A leucine with an arginine for a neighbour sits at the heart of this binding site, where oily side chains give way to charged ones. It belongs to the target, an RNA polymerase sigma factor 70 region 4 type 2 domain-containing protein from Streptomyces. Every structure and effect described here is predicted, and none comes from a binding measurement.

Target sequence: MNRRHRTRHRTRRRTGRRPEFGSYAAAAWPRLLRTAHLLTGDPAEADALARTALSDAYAHWRRIPGDDTDFYVRRLLVRRHLGRRLRRTGPGPKTPLARALATLPARQRVVLVLRLGEELGRLETAEMLGWSVGAVKWHERRGLKALGAA

Starting minibinder, 64 residues: MKTKKDVETKFRLKLFMRYGIPNGGDPKASYNYSKEEVKEINKEVRKEVEKKYEEDKEDEKKKR

A model of the two together, with the target as the first chain:
Amino acid sequence: MNRRHRTRHRTRRRTGRRPEFGSYAAAAWPRLLRTAHLLTGDPAEADALARTALSDAYAHWRRIPGDDTDFYVRRLLVRRHLGRRLRRTGPGPKTPLARALATLPARQRVVLVLRLGEELGRLETAEMLGWSVGAVKWHERRGLKALGAA
Amino acid sequence: MKTKKDVETKFRLKLFMRYGIPNGGDPKASYNYSKEEVKEINKEVRKEVEKKYEEDKEDEKKKR
Repeated sequence: MNRRHRTRHRTRRRTGRRPEFGSYAAAAWPRLLRTAHLLTGDPAEADALARTALSDAYAHWRRIPGDDTDFYVRRLLVRRHLGRRLRRTGPGPKTPLARALATLPARQRVVLVLRLGEELGRLETAEMLGWSVGAVKWHERRGLKALGAA
Repeated sequence: MKTKKDVETKFRLKLFMRYGIPNGGDPKASYNYSKEEVKEINKEVRKEVEKKYEEDKEDEKKKR
């Protein structure tokens, strides 16, 4: 209906409401965990990543714009993943596609997951990652090429 | 030009990432969906990927 205004303080009209954190977290958990699993390729690391992203979101909950809540939480998750060196503790991914995805360089994997799994446009993906659109296109193309090769 | 291989790769990845459907959309491979649901998901995702592929080709033409 209307467009949301980000940033700054409160909007002049407060027609949207930020959901209560517990309600948001419960509803989003399956999706966040799935994204984390696609990124990490390891169930324990995926759980830790998703929990850390929610913990970060909780700490800043009152400052997150209510109409951008999902975008902001996904950004926290993805940036945390890229900013950390993950340790794998298990035997690795179970399915062939999960294994192939896990072998990609992290930036390519992140781009493919955001673009294809989350269905973000290239501009939104660039905004989430803090990259140029050209960088997003480059990593996407390289990732698709690698996965298309048998 | 680009081949159908890119379309097929995107199709498989979208099915896996968004729906958890491995093996190229095999209805018997889904844990979360019925066979009928998988067939509909396959149709919708393939349409979506093919449409995007055609749009990308048009953008390349506008370069001239």

That leucine is the target's L116. Mutations are always in the binder, and each variant is compared with the parent sequence, the best design up to that point.

T9S+L13R changes the binder's first helix, where T9 rests against target L147 and G148, and L13 lies among target L97, L116 and L147. By the model, this variant is far less likely to bind. It cannot be placed reliably on the target. Pushing a charge among leucines is the probable cause, although the loss of threonine's methyl group may contribute.

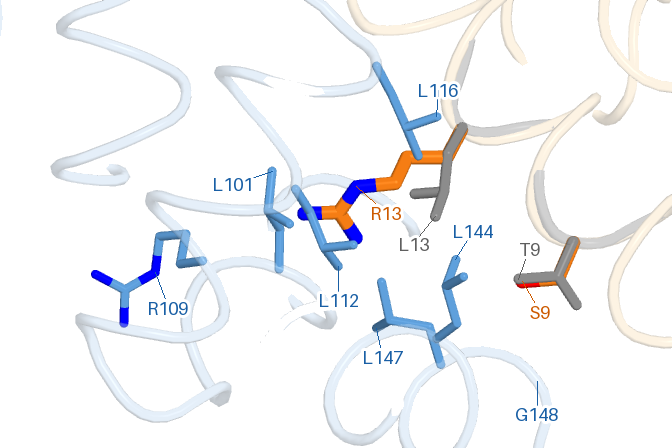
T9S+L13R overlaid on the parent's pose, with old side chains gray, new ones orange, and target residues including L116, L147 and G148 blue. In every panel, a dashed line is a polar contact in that particular model; the description keeps to bonds found in a majority of the models.

K2W+M17W alters a loop lysine with no lasting contact and a first-helix methionine surrounded by target L38, L101, L112, V113, L116 and G117. The pair is predicted to be severely damaging. No dependable complex emerges, perhaps because rigid, bulky tryptophan cannot fit where flexible methionine does.

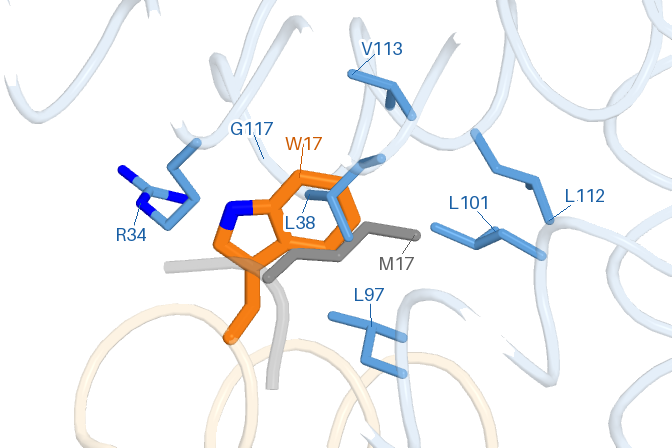
M17W with target L38, L101, V113 and G117.

In T9K+E48T, the threonine against target L147 and G148 changes along with a second-helix glutamate near the like-charged target E119. This is expected to hurt, and the binder's placement becomes uncertain. Removing a repulsion should be favorable, so suspicion falls on the long, charged lysine.

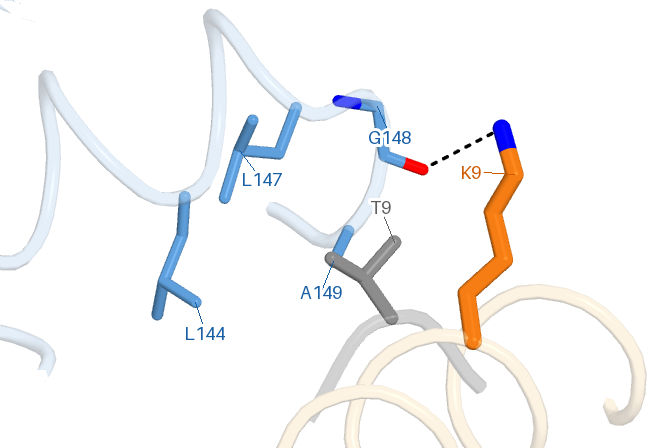
T9K beside target L144, L147 and G148.

K10M+F16Q replaces two first-helix residues: K10 touches target L144, and F16 touches target L38, L97 and A98. The modelled interaction gets much stronger, and this variant becomes the parent sequence. M10 reaches target L116 as well as L144, while Q16 keeps only L97. Elsewhere, binder K14 gains a salt bridge to target E119, and binder R18 a hydrogen bond to the backbone of target G117. Methionine plausibly suits the leucines better than lysine, and losing the phenyl ring may let the helix settle, but neither mutation can be credited alone.

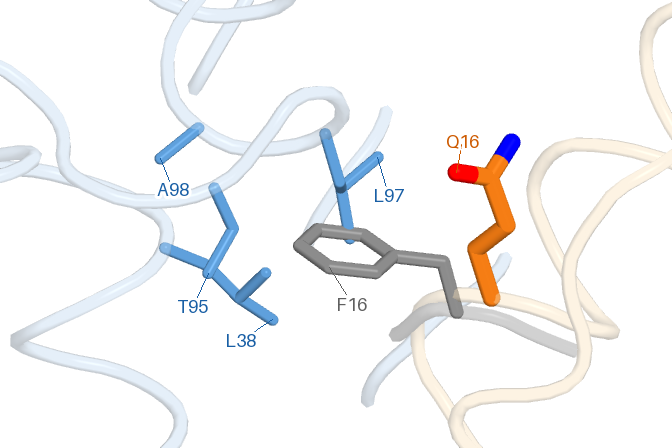
F16Q with target L38, L97 and A98.

D59E lengthens a second-helix acid that only grazes target K137. The change is predicted to be tolerated, without benefit, and is not kept. E59 makes no persistent contact, suggesting that this position contributes little.

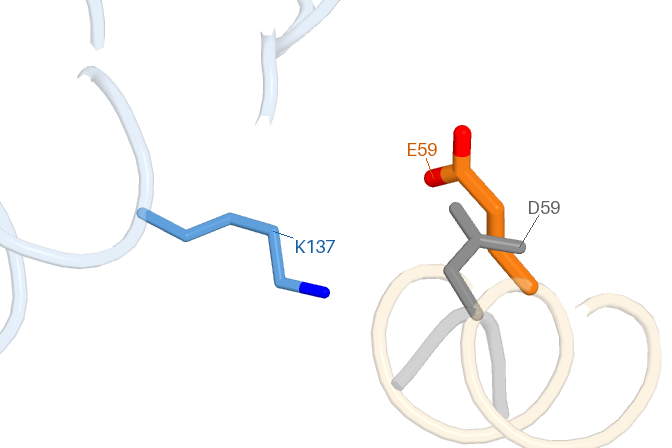
D59E and target K137.

Further along that helix, K63Q removes a positive charge close to target K137. The modelled interaction is about the same, so the parent sequence stays. Glutamine just brushes K137, and any repulsion it relieves is probably weak.

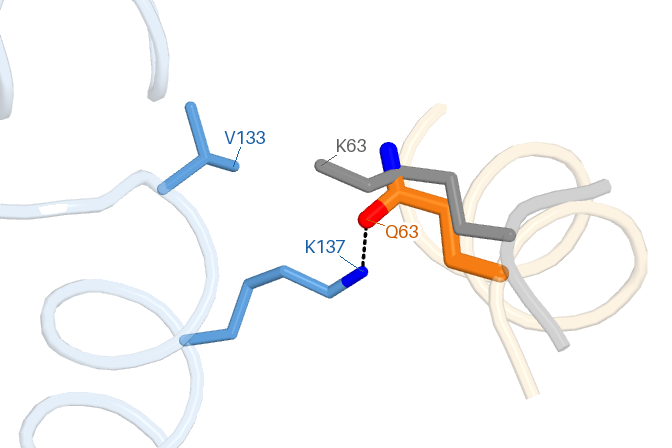
K63Q with target V133 and K137.

L13K+E60H changes the leucine now lying against target L116 and L147, and a second-helix glutamate that pairs with target R122 and touches K137. The model makes binding far less likely and offers no trustworthy arrangement. Burying a lysine and giving up a salt bridge could each be costly.

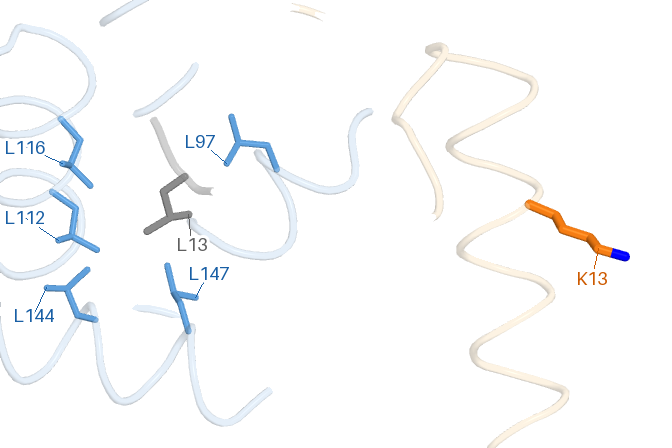
L13K overlaid on the parent's pose, among target L97, L116 and L147.

M17L+N42F involves the methionine in the target pocket around L38, V113 and L116, plus a second-helix asparagine without a regular partner. It is expected to hurt badly. The new contacts cannot be assigned, but leucine is shorter than methionine and branched, so the pocket may demand shape as well as hydrophobicity. An effect of N42F cannot be excluded.

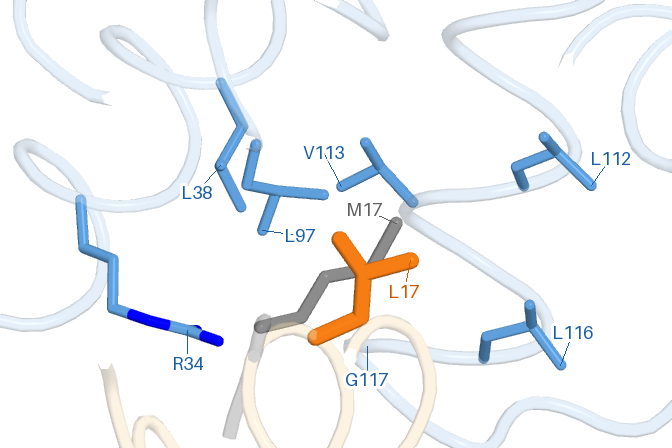
M17L among target L38, L112, V113 and L116.

K63S returns to the binder lysine near target K137. Binding is about as likely as before, by the model, and the mutation is left behind. Serine forms a hydrogen bond to K137, which may be worth little at an edge where water can do the same job.

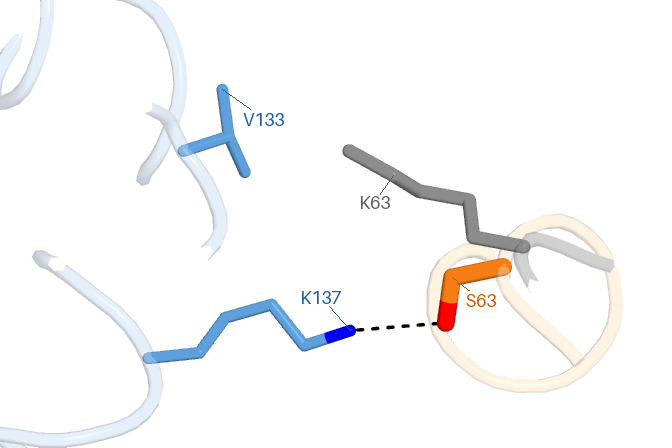
K63S with target V133 and K137.

M10Y+D56K replaces the methionine on target L116 and L144, and a second-helix aspartate that forms salt bridges with target R115 and R122, close to E140. The modelled interaction gets much weaker. Y10 still touches both leucines, but K56 has no stable contact and the binder shifts, separating its L13 from target L116. Charge reversal opposite the arginines is a likely cause, possibly compounded by tyrosine's bulk.

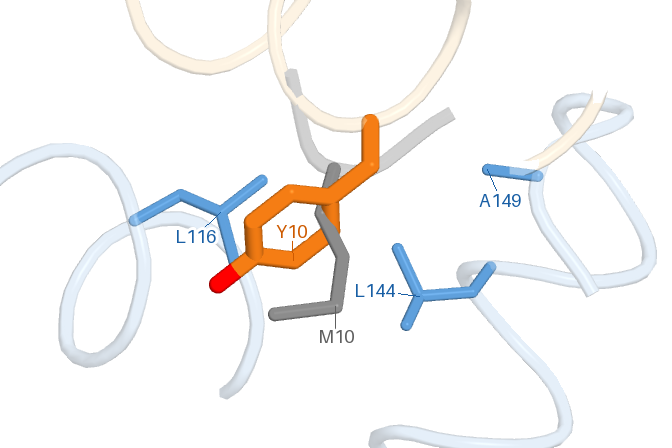
M10Y with target L116, L144 and A149.

R18N+K52E changes both helices. Binder R18 pairs with target E119 and bonds to the G117 backbone, but sits near the positive target R34; binder K52 lies against the positive target R115. The combination is predicted to be advantageous and becomes the parent sequence. N18 hydrogen-bonds to the backbone of target L116, and E52 forms salt bridges with target R115 and R122, while binder D56 loses its bridge to R115. Both mutations remove a like-charge encounter, so both may contribute.

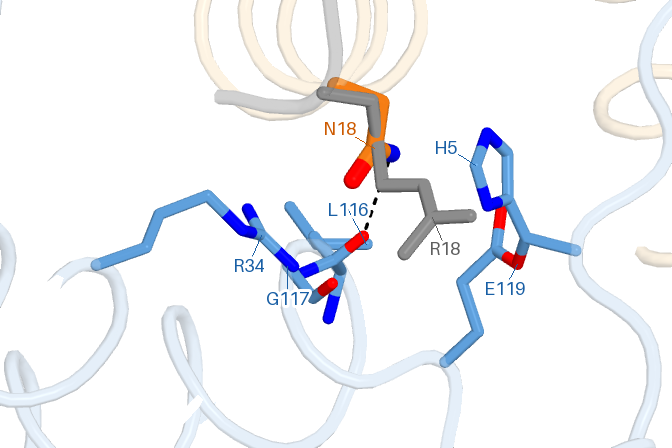
R18N with target R34, L116, G117 and E119.

L13W+M17D alters the leucine on target L116 and L147 together with the pocket methionine, whose contacts now include target L97 and a backbone hydrogen bond with target R34. This variant is far less likely to bind, by the model, and its position is unresolved. An aspartate would presumably pay heavily for leaving water, and tryptophan may crowd the leucines.

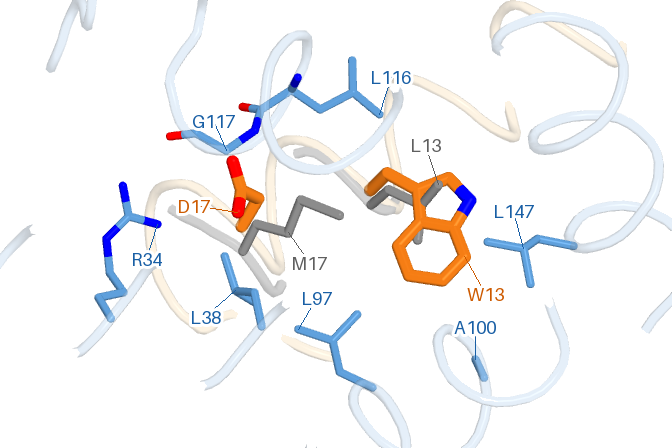
L13W+M17D overlaid on the parent's pose, with target L38, L97, L116 and L147.

T9V+M17F pairs another change to that methionine with one to the threonine, now touching target L144, L147 and G148. The result is predicted to be very damaging. V9 loses target L147, and F17 stays in the pocket but loses target L101 and the bond to target R34. A flat ring may not reach where methionine does, though valine may share the blame.

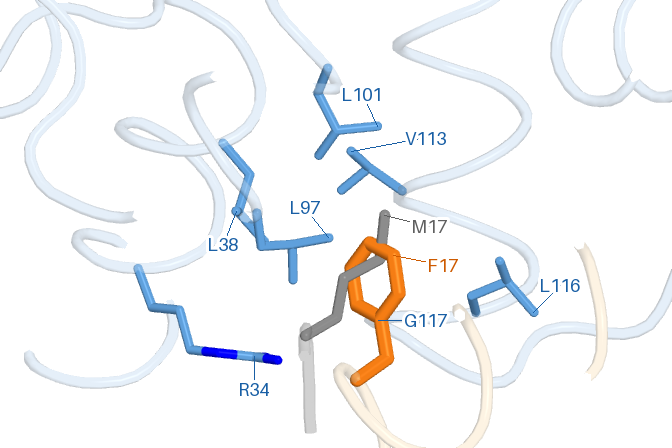
M17F among target L38, L97, L101 and V113.

N18K+E52Y replaces the asparagine bonded to the backbone of target L116 and the glutamate paired with target R115 and R122. The modelled interaction weakens greatly. K18 forms a salt bridge with target E119, while Y52 merely leans on R115. The new bridge apparently cannot make up for the lost backbone bond and arginine pairings.

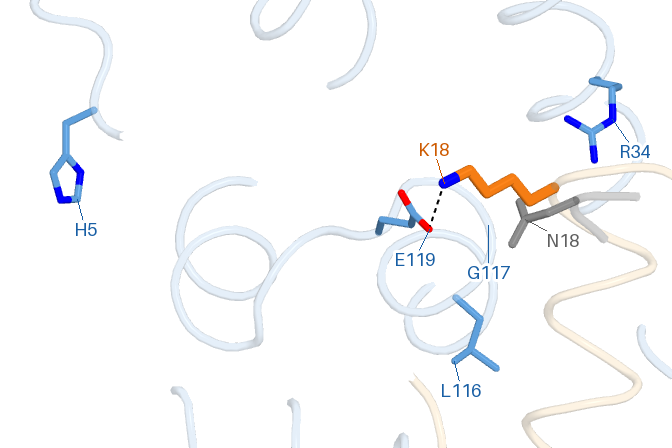
N18K with target R34, L116 and E119.

Q16M changes the first-helix glutamine resting on target L97. It is expected neither to help nor to hurt, and the parent sequence is retained. Methionine touches the same leucine, seemingly gaining little from being less polar.

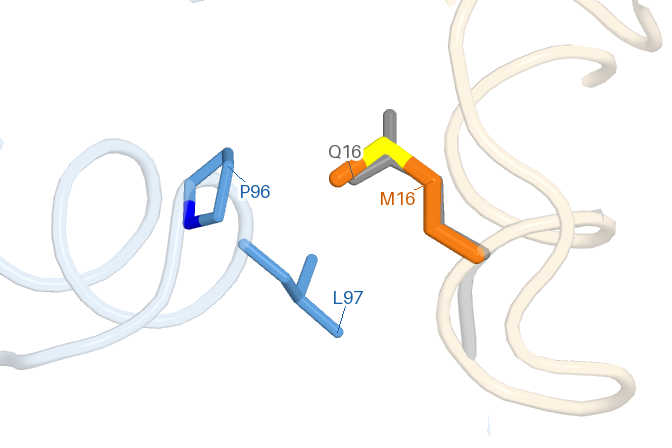
Q16M beside target P96 and L97.

Q16L puts a branched side chain at that same contact with target L97. The model finds binding about equally likely, so glutamine stays. L16 also rests on L97, which suggests that this spot accepts medium-sized side chains whether polar or not.

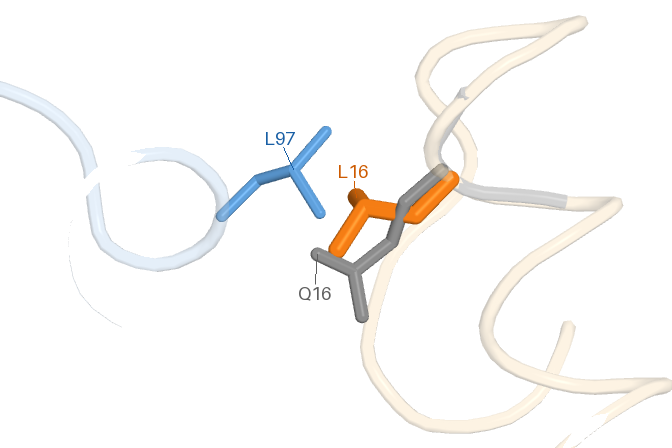
Q16L beside target L97.

K2L changes the binder's loop lysine, which in this parent sequence pairs with target E140 and touches L144, but also lies near target R115 and R122. The mutation is expected to help and is carried forward. L2 only skims target R122, R141 and L144. Binder E60 gains a salt bridge to target K137, while binder E52 loses its bridge to target R122 and its closeness to E140. With so little new packing, relief of charge repulsion is the likelier explanation.

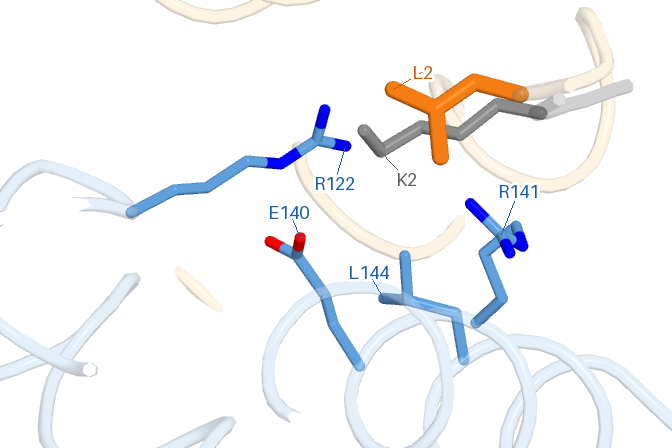
K2L with target R122, E140, R141 and L144.

The best design overall carries K2L+K10M+F16Q+R18N+K52E and is, by the model, far more likely to bind than the start.

Its sequence: MLTKKDVETMFRLKLQMNYGIPNGGDPKASYNYSKEEVKEINKEVRKEVEKEYEEDKEDEKKKR

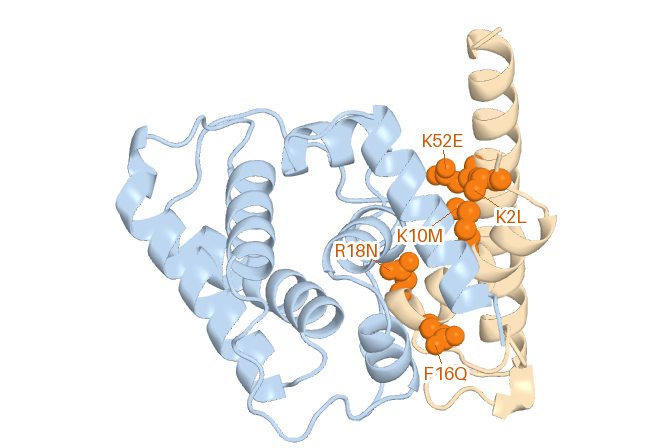
The whole final complex, with the target pale blue, the binder pale orange and the side chains that differ from the start as orange spheres.

The predictions favor a binder whose first helix lays well-fitted, uncharged side chains across the target's leucines: T9 against target L147 and G148, M10 and L13 on target L116, and M17 in the pocket lined by target L38, L101 and V113. Every variant that replaces L13 or M17 fares much worse, though each carries two mutations. Charges and large rings are best avoided at both, and even leucine is suspect at 17. Binder position 16 accepts glutamine, methionine or leucine.

Around this core, the predictions favor acids at binder positions 52, 56 and 60, facing target R115, R122 and K137, with binder D6 and K14 pairing with target K145 and E119. They also favor a neutral hydrogen-bonding residue such as asparagine at 18 and leucine over lysine at 2, while the changes tried at 59 and 63 matter little. Along this rim, the main thing to avoid is positive charge aimed at the target's arginines.